Minibinder mutations against a TonB-dependent receptor domain-containing protein from Aliarcobacter butzleri

Target sequence: MPGTTTQASIEAEGTTSKGFEIDINGEITDNCNLGVGYSQFEAKDADDNKINTSFSRKTFNVFSKYSWDKFSLGAGANWREKTYENGVEQESYVLVNAMAKYKIDKDLSVQLNVNNIFDEKYYTNIGFYNQVSYGDPRNFTLTMKYDF

Starting binder: EELLERLEKILPLFDGEFLEVLVEIVKELNKYTPESNQPIRIVKGYDGDEYSITAETDYVKATASLDDDGNLTITVLFIPKDDN

Structure prediction before any mutation:
């Protein structure tokens, strides 16, 4: 946990960060849940220049799950605004995910998750000299859980 | 209590038969990943509430976990190679 550098405190003087966040979560029907989130933030230095451009300034997230009998199906999307880091621009992108769950009995369930369904290519880190790290491509998780 | 009886039935399997199954799953799935020749790594962990064992490569992770409440979870993460 410790490892915070003095650089974490450098932007205190003369820096502003303004924005808002909206989160809506609820049960639309007895069997359907919906979650929607939007955030927008902008940070500027004392000269009114944009800073922290390596982090997305706008995000939008949606997820819905429908459950009936022993089944649940869910899907969601996460959108992130373009970012800029070390002279490289990361275009905005959308990651779409889905899940399906089946309760085999009261103690045993199986769930399949598909992440990044459309195999979107995106950067998680943009280093110096145009070096980039990619986010995970389309991947799958199968989970079996037994409650003794 | 009943929890101790559950643990006594599961723990011997965890380091033996479950690990063997996890390794076979990773071995088979790893054939379809971008780097199919990676050696399989075994990682064991305990965080005070949950005991786990994982067989993994960079693209496939199969984990069996047992928590204090007696819940057993088996999770397989799979990142396939691109369709070219």
């Amino acid at each position: 946990m410790p490892g915070t550098t003095t650089q974490a405190s450098i932007e205190a003087e003369g820096t502003t960060s303004k924005g808002f966040e909206i989160d809506i979560n609820g049960e639309i029907t007895d069997n359907c849940n919906l979650g929607v989130g939007y955030s927008q933030f902008e940070a500027k230095d004392a000269d009114d220049n944009k800073i922290n451009t390596s982090f997305s300034r706008k995000t939008f997230n949606v997820f819905s799950k429908y459950s009936w009998d022993k089944f649940s199906l869910g899907a969601g999307a996460n959108w992130r605004e373009k970012t800029y880091e070390n002279g490289v621009e990361q275009e905005s992108y959308v990651l779409v995910n889905a899940m399906a769950k089946y309760k085999i009995d009261k103690d045993l369930s199986v769930q399949l998750n598909v992440n990044n369904i459309f195999d979107e290519k995106y950067y998680t880190n943009i280093g110096f000299y145009n070096q980039v790290s990619y986010g995970d491509p389309r991947n799958f998780t199968l989970t079996m859980k037994y409650d003794f | 209590e009943e929890l101790l009886e559950r643990l006594e039935k599961i723990l011997p399997l965890f380091d033996g038969e479950f690990l063997e199954v996890l390794v076979e799953i990773v071995k088979e799935l790893n054939k379809y990943t971008p780097e199919s020749n990676q050696p399989i790594r075994i990682v064991k962990g305990y965080d005070g509430d949950e005991y786990s064992i994982t067989a993994e490569t960079d693209y496939v992770k199969a984990t069996a976990s047992l928590d204090d409440d007696g819940n057993l979870t088996i999770t397989v993460l799979f990142i396939p190679k691109d369709d070219n």

All structures and outcomes here come from computed predictions of the interface, and no affinity was measured.

Round 1. The first mutation was P80->T, in the loop after the binder's fourth strand, where proline rested against target F140. Upon P80->T, the complex was predicted to form less readily. The model could not place the variant reliably, so there were no new contacts to read. Threonine probably lost both proline's backbone restraint and some of its nonpolar contact. The starting binder remained the parent sequence.

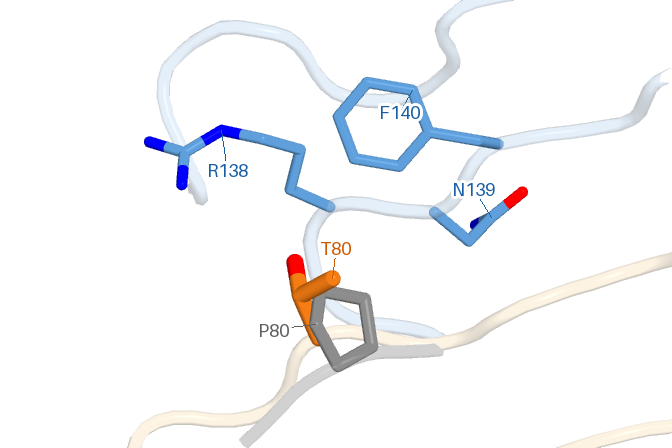
P80->T near target R138, N139 and F140, with the old side chain in gray, the new one in orange and target residues in blue. Here and below, any dashes link polar atoms that lie close in one sampled model; the text goes by what most predictions agree on, which may be fewer bonds.

Round 2. P80->V put a nonpolar, branched side chain at the same spot beside target F140. This was expected to weaken the complex greatly, and it was dropped. Again no trustworthy binding arrangement emerged. Since valine did not substitute either, proline's shape or rigidity seemed to matter more than hydrophobicity alone.

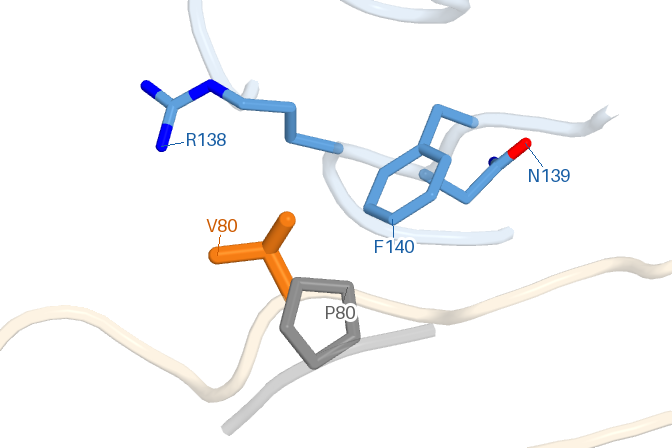
P80->V with target R138, N139 and F140.

Round 3. I74->V shortened a fourth-strand residue whose backbone hydrogen-bonded to target M144. With I74->V, the binder was expected to bind about as tightly. The hydrogen bond persisted, plausibly because both residues are hydrophobic, beta-branched and comfortable in a strand. The parent sequence kept isoleucine.

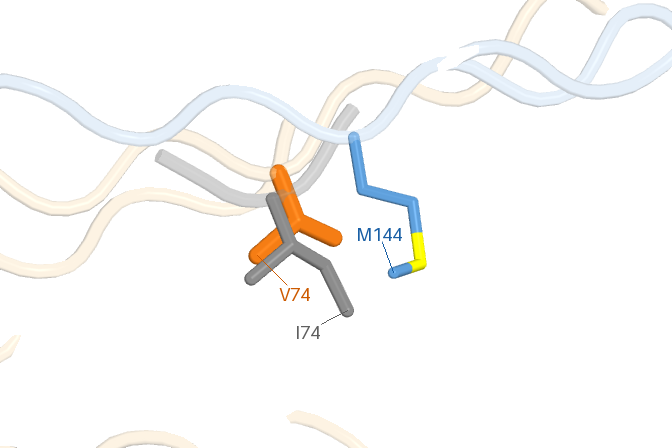
I74->V beside target M144.

Round 4. I79->K placed a positive charge in the binder's loop, where isoleucine lay against target P137 and N139. For predicted binding, it was detrimental and was not kept. K79 retained both contacts and added a salt bridge to target D136. Further along the binder, K81 paired with target D119, D82 no longer sat close to that like charge, and N84 touched target Y134, although D83 now approached D136. These mostly attractive changes did not explain the loss.

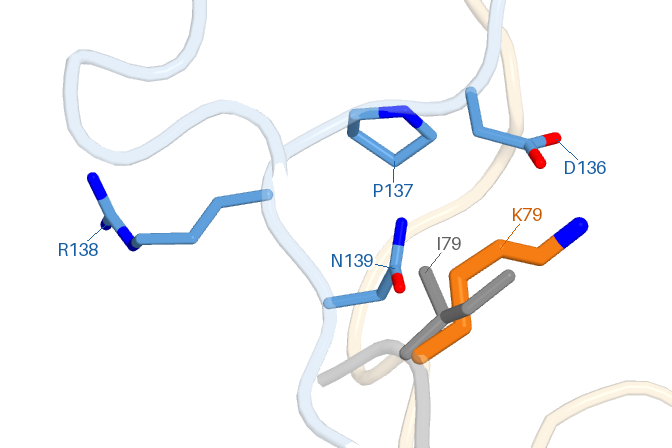
I79->K with target D136, P137, R138 and N139.

Round 5. P80->W swapped the proline next to target F140 for a large aromatic residue. According to the prediction, this made the binder much worse at holding the target, and proline stayed. The variant had no dependable placement. With polar, aliphatic and aromatic replacements all losing ground, the simplest inference was that proline's ring held the loop in a useful shape.

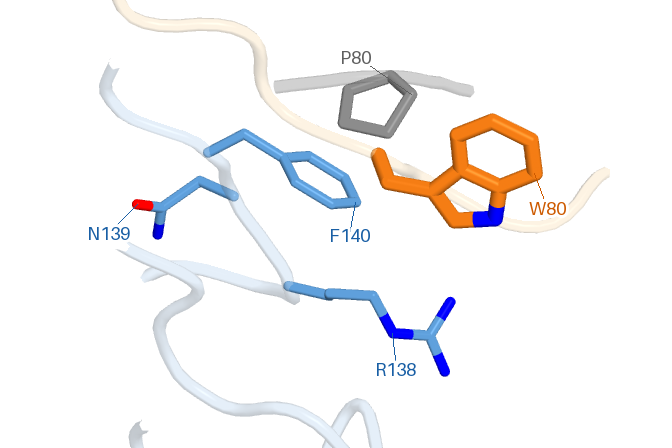
P80->W with target R138, N139 and F140.

Round 6. N71->F changed a residue near the start of the binder's fourth strand that touched target K145. Its predicted effect on binding was essentially nil. F71 reached target D147 as well as K145, but an aromatic ring probably had little to gain between two charged side chains. The parent sequence was unchanged.

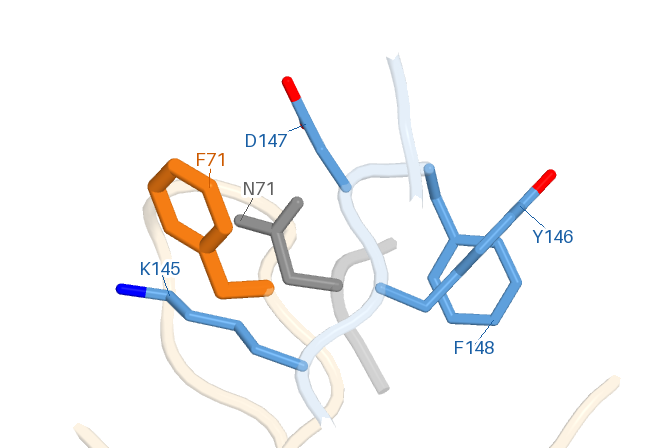
N71->F with target K145, Y146, D147 and F148.

Round 7. I74->K introduced a charge where the binder's backbone paired with target M144. Upon this mutation, the complex was predicted to form far less readily, so it was discarded. The model could not settle on how the variant bound. Given that valine had been tolerated, the position likely needed a nonpolar, strand-favoring side chain, whether for the interface or for the binder's own fold.

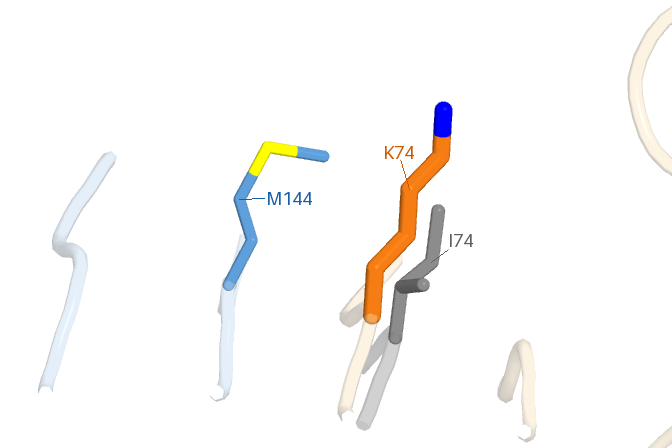
I74->K beside target M144, with the variant superimposed on the earlier design's pose.

Round 8. T73->A/I79->L combined a strand mutation with a loop mutation. Binder T73 had only grazed target T143, M144 and K145, while I79 contacted P137 and N139. The pair was expected to weaken the complex severely and was set aside. No reliable complex was available to inspect. Both mutations removed beta-branching, which may have loosened the binding strand and its exit, but their effects could not be separated.

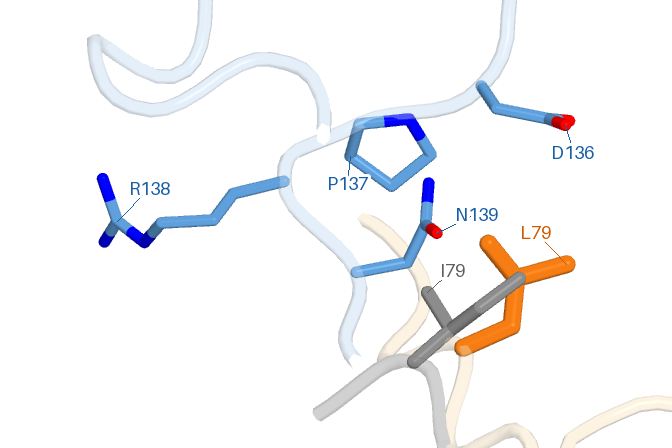
I79->L with target D136, P137, R138 and N139.

Round 9. N71->K/L77->F altered both ends of the binder's fourth strand, where N71 touched target K145 and L77 touched target N139. With this pair, the binder was expected to bind more tightly, and the variant became the parent sequence. F77 stayed against N139, K71 only brushed target Y146 and D147, and binder T73 settled against K145. The broader ring may have covered the target's strand better, or lysine may have complemented D147, but this round could not tell which.

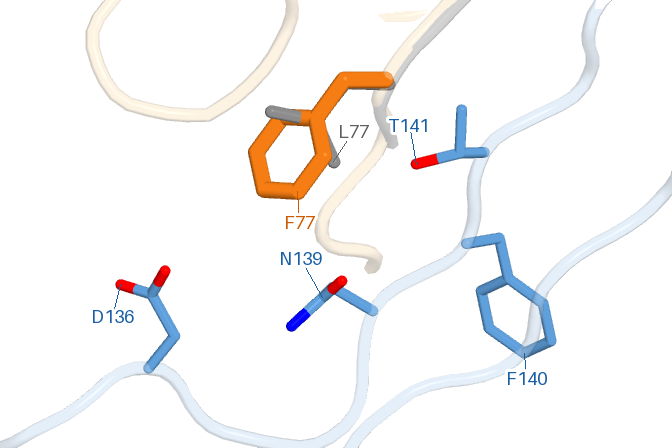
L77->F with target D136, N139, F140 and T141.

Round 10. Next came F78->H/D82->N. Binder F78 made a backbone hydrogen bond with target F140, and D82 sat near the similarly charged target D119. For predicted binding, the combination was detrimental, and it went no further. H78 kept the hydrogen bond, while N82 had no lasting contact with the target. Removing a repulsion would normally help, so the more polar residue at 78 was the likelier cause, though neither mutation was tested alone.

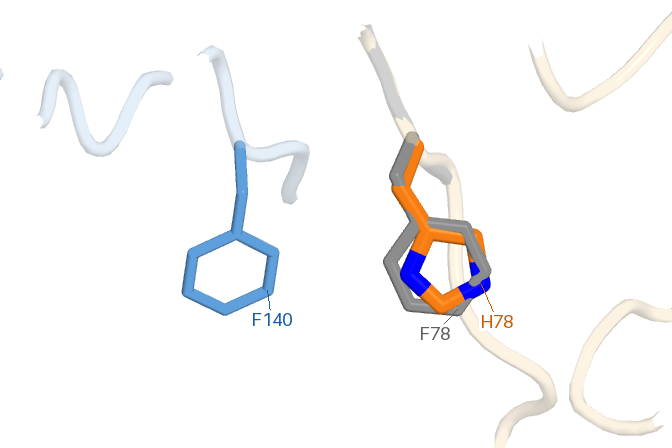
F78->H beside target F140.

Round 11. L72->D/I79->V replaced two hydrophobic binder residues. L72 hydrogen-bonded through its backbone to target Y146 and leaned on F148, while I79 touched target P137. According to the prediction, the pair made the binder far worse at holding the target, and it was rejected. Its position on the target was too uncertain to interpret. Aspartate is a poor strand former and an awkward neighbor for phenylalanine, making it the main suspect, but valine could also have contributed.

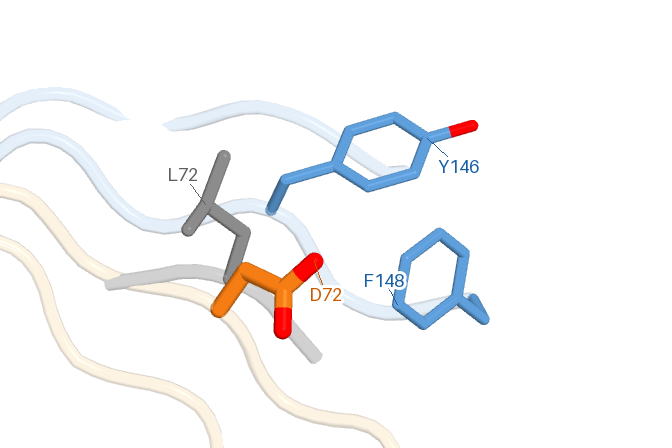
L72->D with target Y146 and F148.

Round 12. L29->A/T75->F paired a mutation in the binder's second helix, which had no stable target contact, with one in the fourth strand, where T75 skimmed target T141, L142 and T143. The computed effect on binding was about neutral. A29 stayed out of the interface, while F75 and binder F77 both lay against T141. Extra aromatic contact with this small polar residue apparently added little, unless the helix mutation masked a gain. Neither mutation was kept.

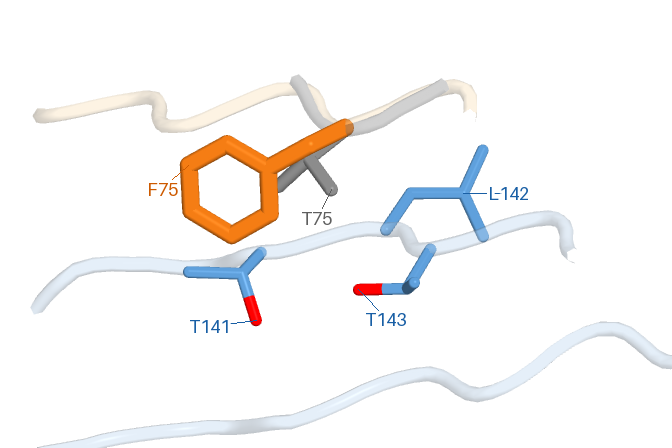
T75->F with target T141, L142 and T143.

Round 13. L7->E/T75->S changed a first-helix leucine that made no consistent target contact, along with the same threonine lightly touching target T141, L142 and T143. Upon these mutations, the complex was predicted to form more readily, and both entered the parent sequence. S75 now contacted T143 and hydrogen-bonded to it, while E7 stayed out of the interface. Losing the methyl group may have freed the hydroxyl to find its partner, although an indirect benefit from E7 could not be excluded.

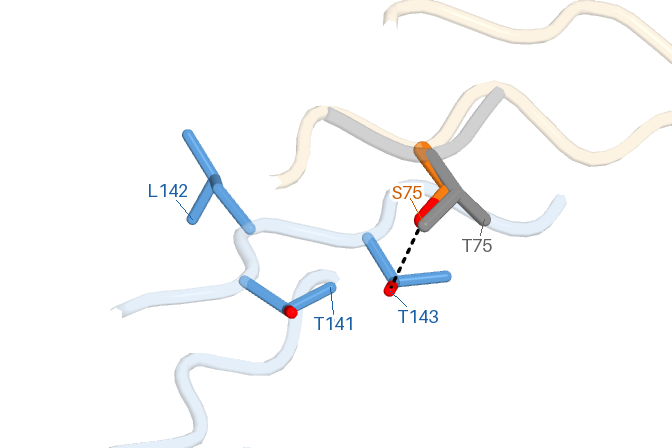
T75->S with target T141, L142 and T143.

Round 14. V76->I added a carbon to the binder residue whose backbone paired with target L142. This was expected to leave the complex roughly unchanged. The backbone hydrogen bond remained, though binder S75 fitted less closely against target T143. As at position 74, valine and isoleucine seemed interchangeable, and the parent sequence kept valine.

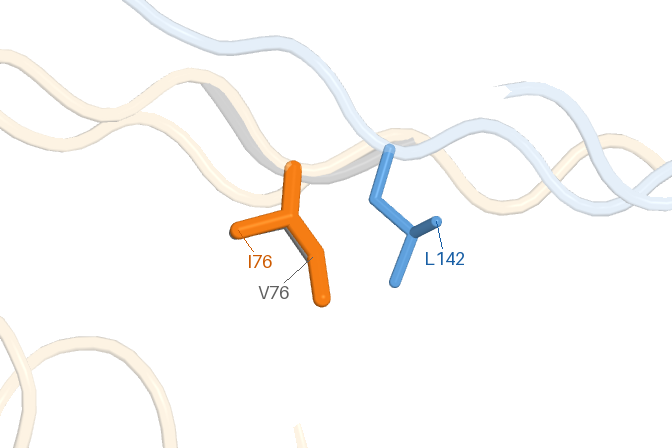
V76->I beside target L142.

Round 15. K71->N restored the binder's original residue in place of a lysine that made only glancing contact with target K145, Y146 and D147. With K71->N, the binder was expected to bind about as tightly, and lysine was retained. N71 rested on K145 again, while binder T73 and I74 lost their close fit with target K145 and M144, respectively. Position 71 thus looked tolerant, which pointed to L77->F as the likelier source of the gain in round 9.

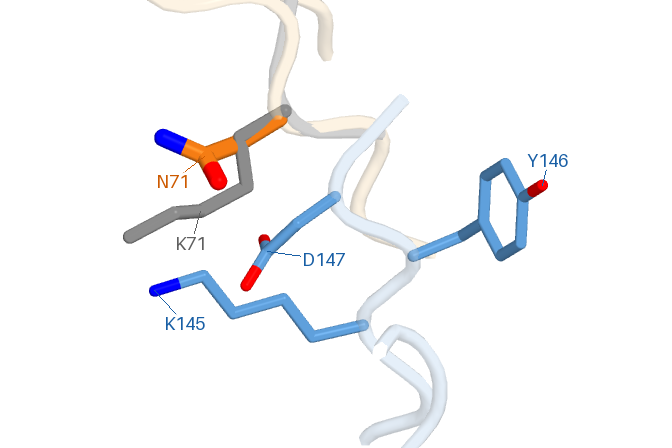
K71->N with target K145, Y146 and D147.

Round 16. T73->V exchanged a hydroxyl for a methyl group on the binder residue lying against target K145. For predicted binding, it was beneficial, and it joined the parent sequence. V73 kept that contact, and new salt bridges linked binder D67 to K145 and binder R6 to target D147. Binder K9 also reached target F148, while G70 lost its backbone hydrogen bond to F148 and S75 sat less snugly against target T143. Valine probably suited the nonpolar stem of K145 and steadied the strand, letting nearby parts of the binder engage.

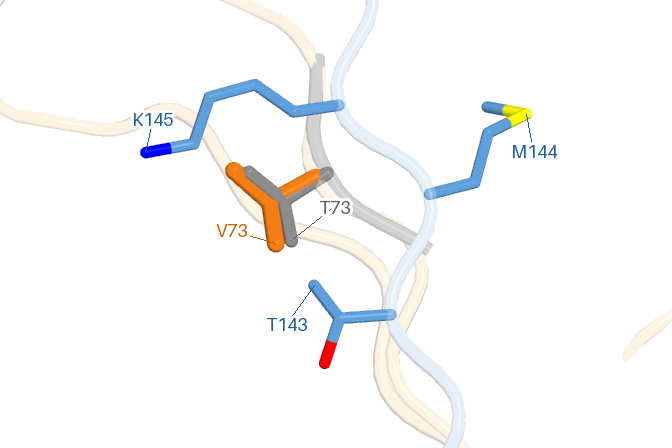
T73->V with target T143, M144 and K145.

Round 17. V76->N put a polar amide at the binder position paired with target L142. According to the prediction, it made the binder worse at holding the target, and it was not adopted. The backbone hydrogen bond survived and binder S75 regained its close contact with target T143, so the contacts did not account for the decline. Since isoleucine had been tolerated, asparagine's polarity and weak strand preference were the likely problem.

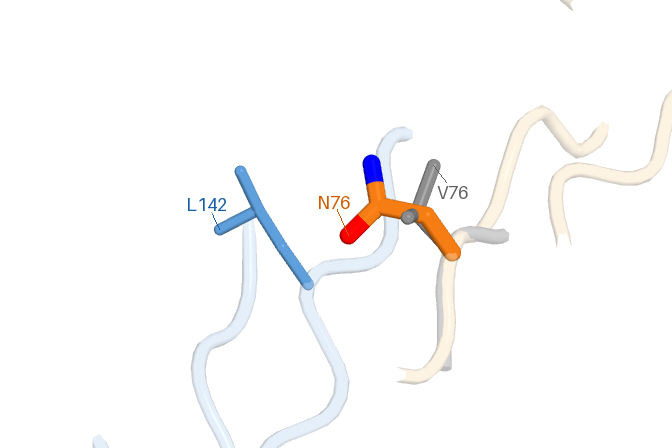
V76->N beside target L142.

The best design overall came from round 16 and carried L7->E/N71->K/T73->V/T75->S/L77->F. It was predicted to bind far better than the starting binder, with a confidently modelled interface.

Final binder: EELLEREEKILPLFDGEFLEVLVEIVKELNKYTPESNQPIRIVKGYDGDEYSITAETDYVKATASLDDDGKLVISVFFIPKDDN

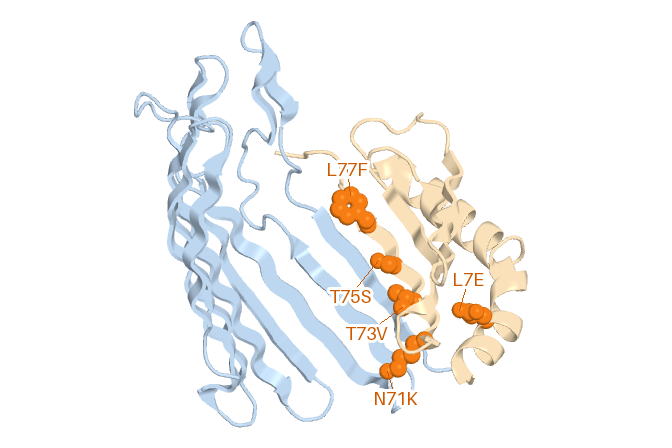
The whole final complex, with the target in pale blue, the binder in pale orange and side chains that differ from the start as orange spheres.

Overall, the predictions favored a binder strand running along the target's last strand, with L72, I74, V76 and F78 hydrogen-bonded through their backbones to target Y146, M144, L142 and F140. These positions did best with hydrophobic side chains, and either valine or isoleucine served at 74 and 76. Between them, the favored design had valine at 73 against target K145, a small hydroxyl at 75 for T143 and an aromatic ring at 77 over N139, though the last two arrived with other mutations. Position 71 was flexible.

At one end, target F148 was surrounded by binder R6, K9, I10, L66 and L72, with R6 and D67 supplying opposite charges for target D147 and K145. At the other, the predictions favored isoleucine at 79 by target P137 and proline at 80 against F140. They argued against replacing that proline, putting polar or charged residues at 74 or 76 (and probably 72 or 78), and assuming that an extra salt bridge or aromatic contact would be enough to improve binding.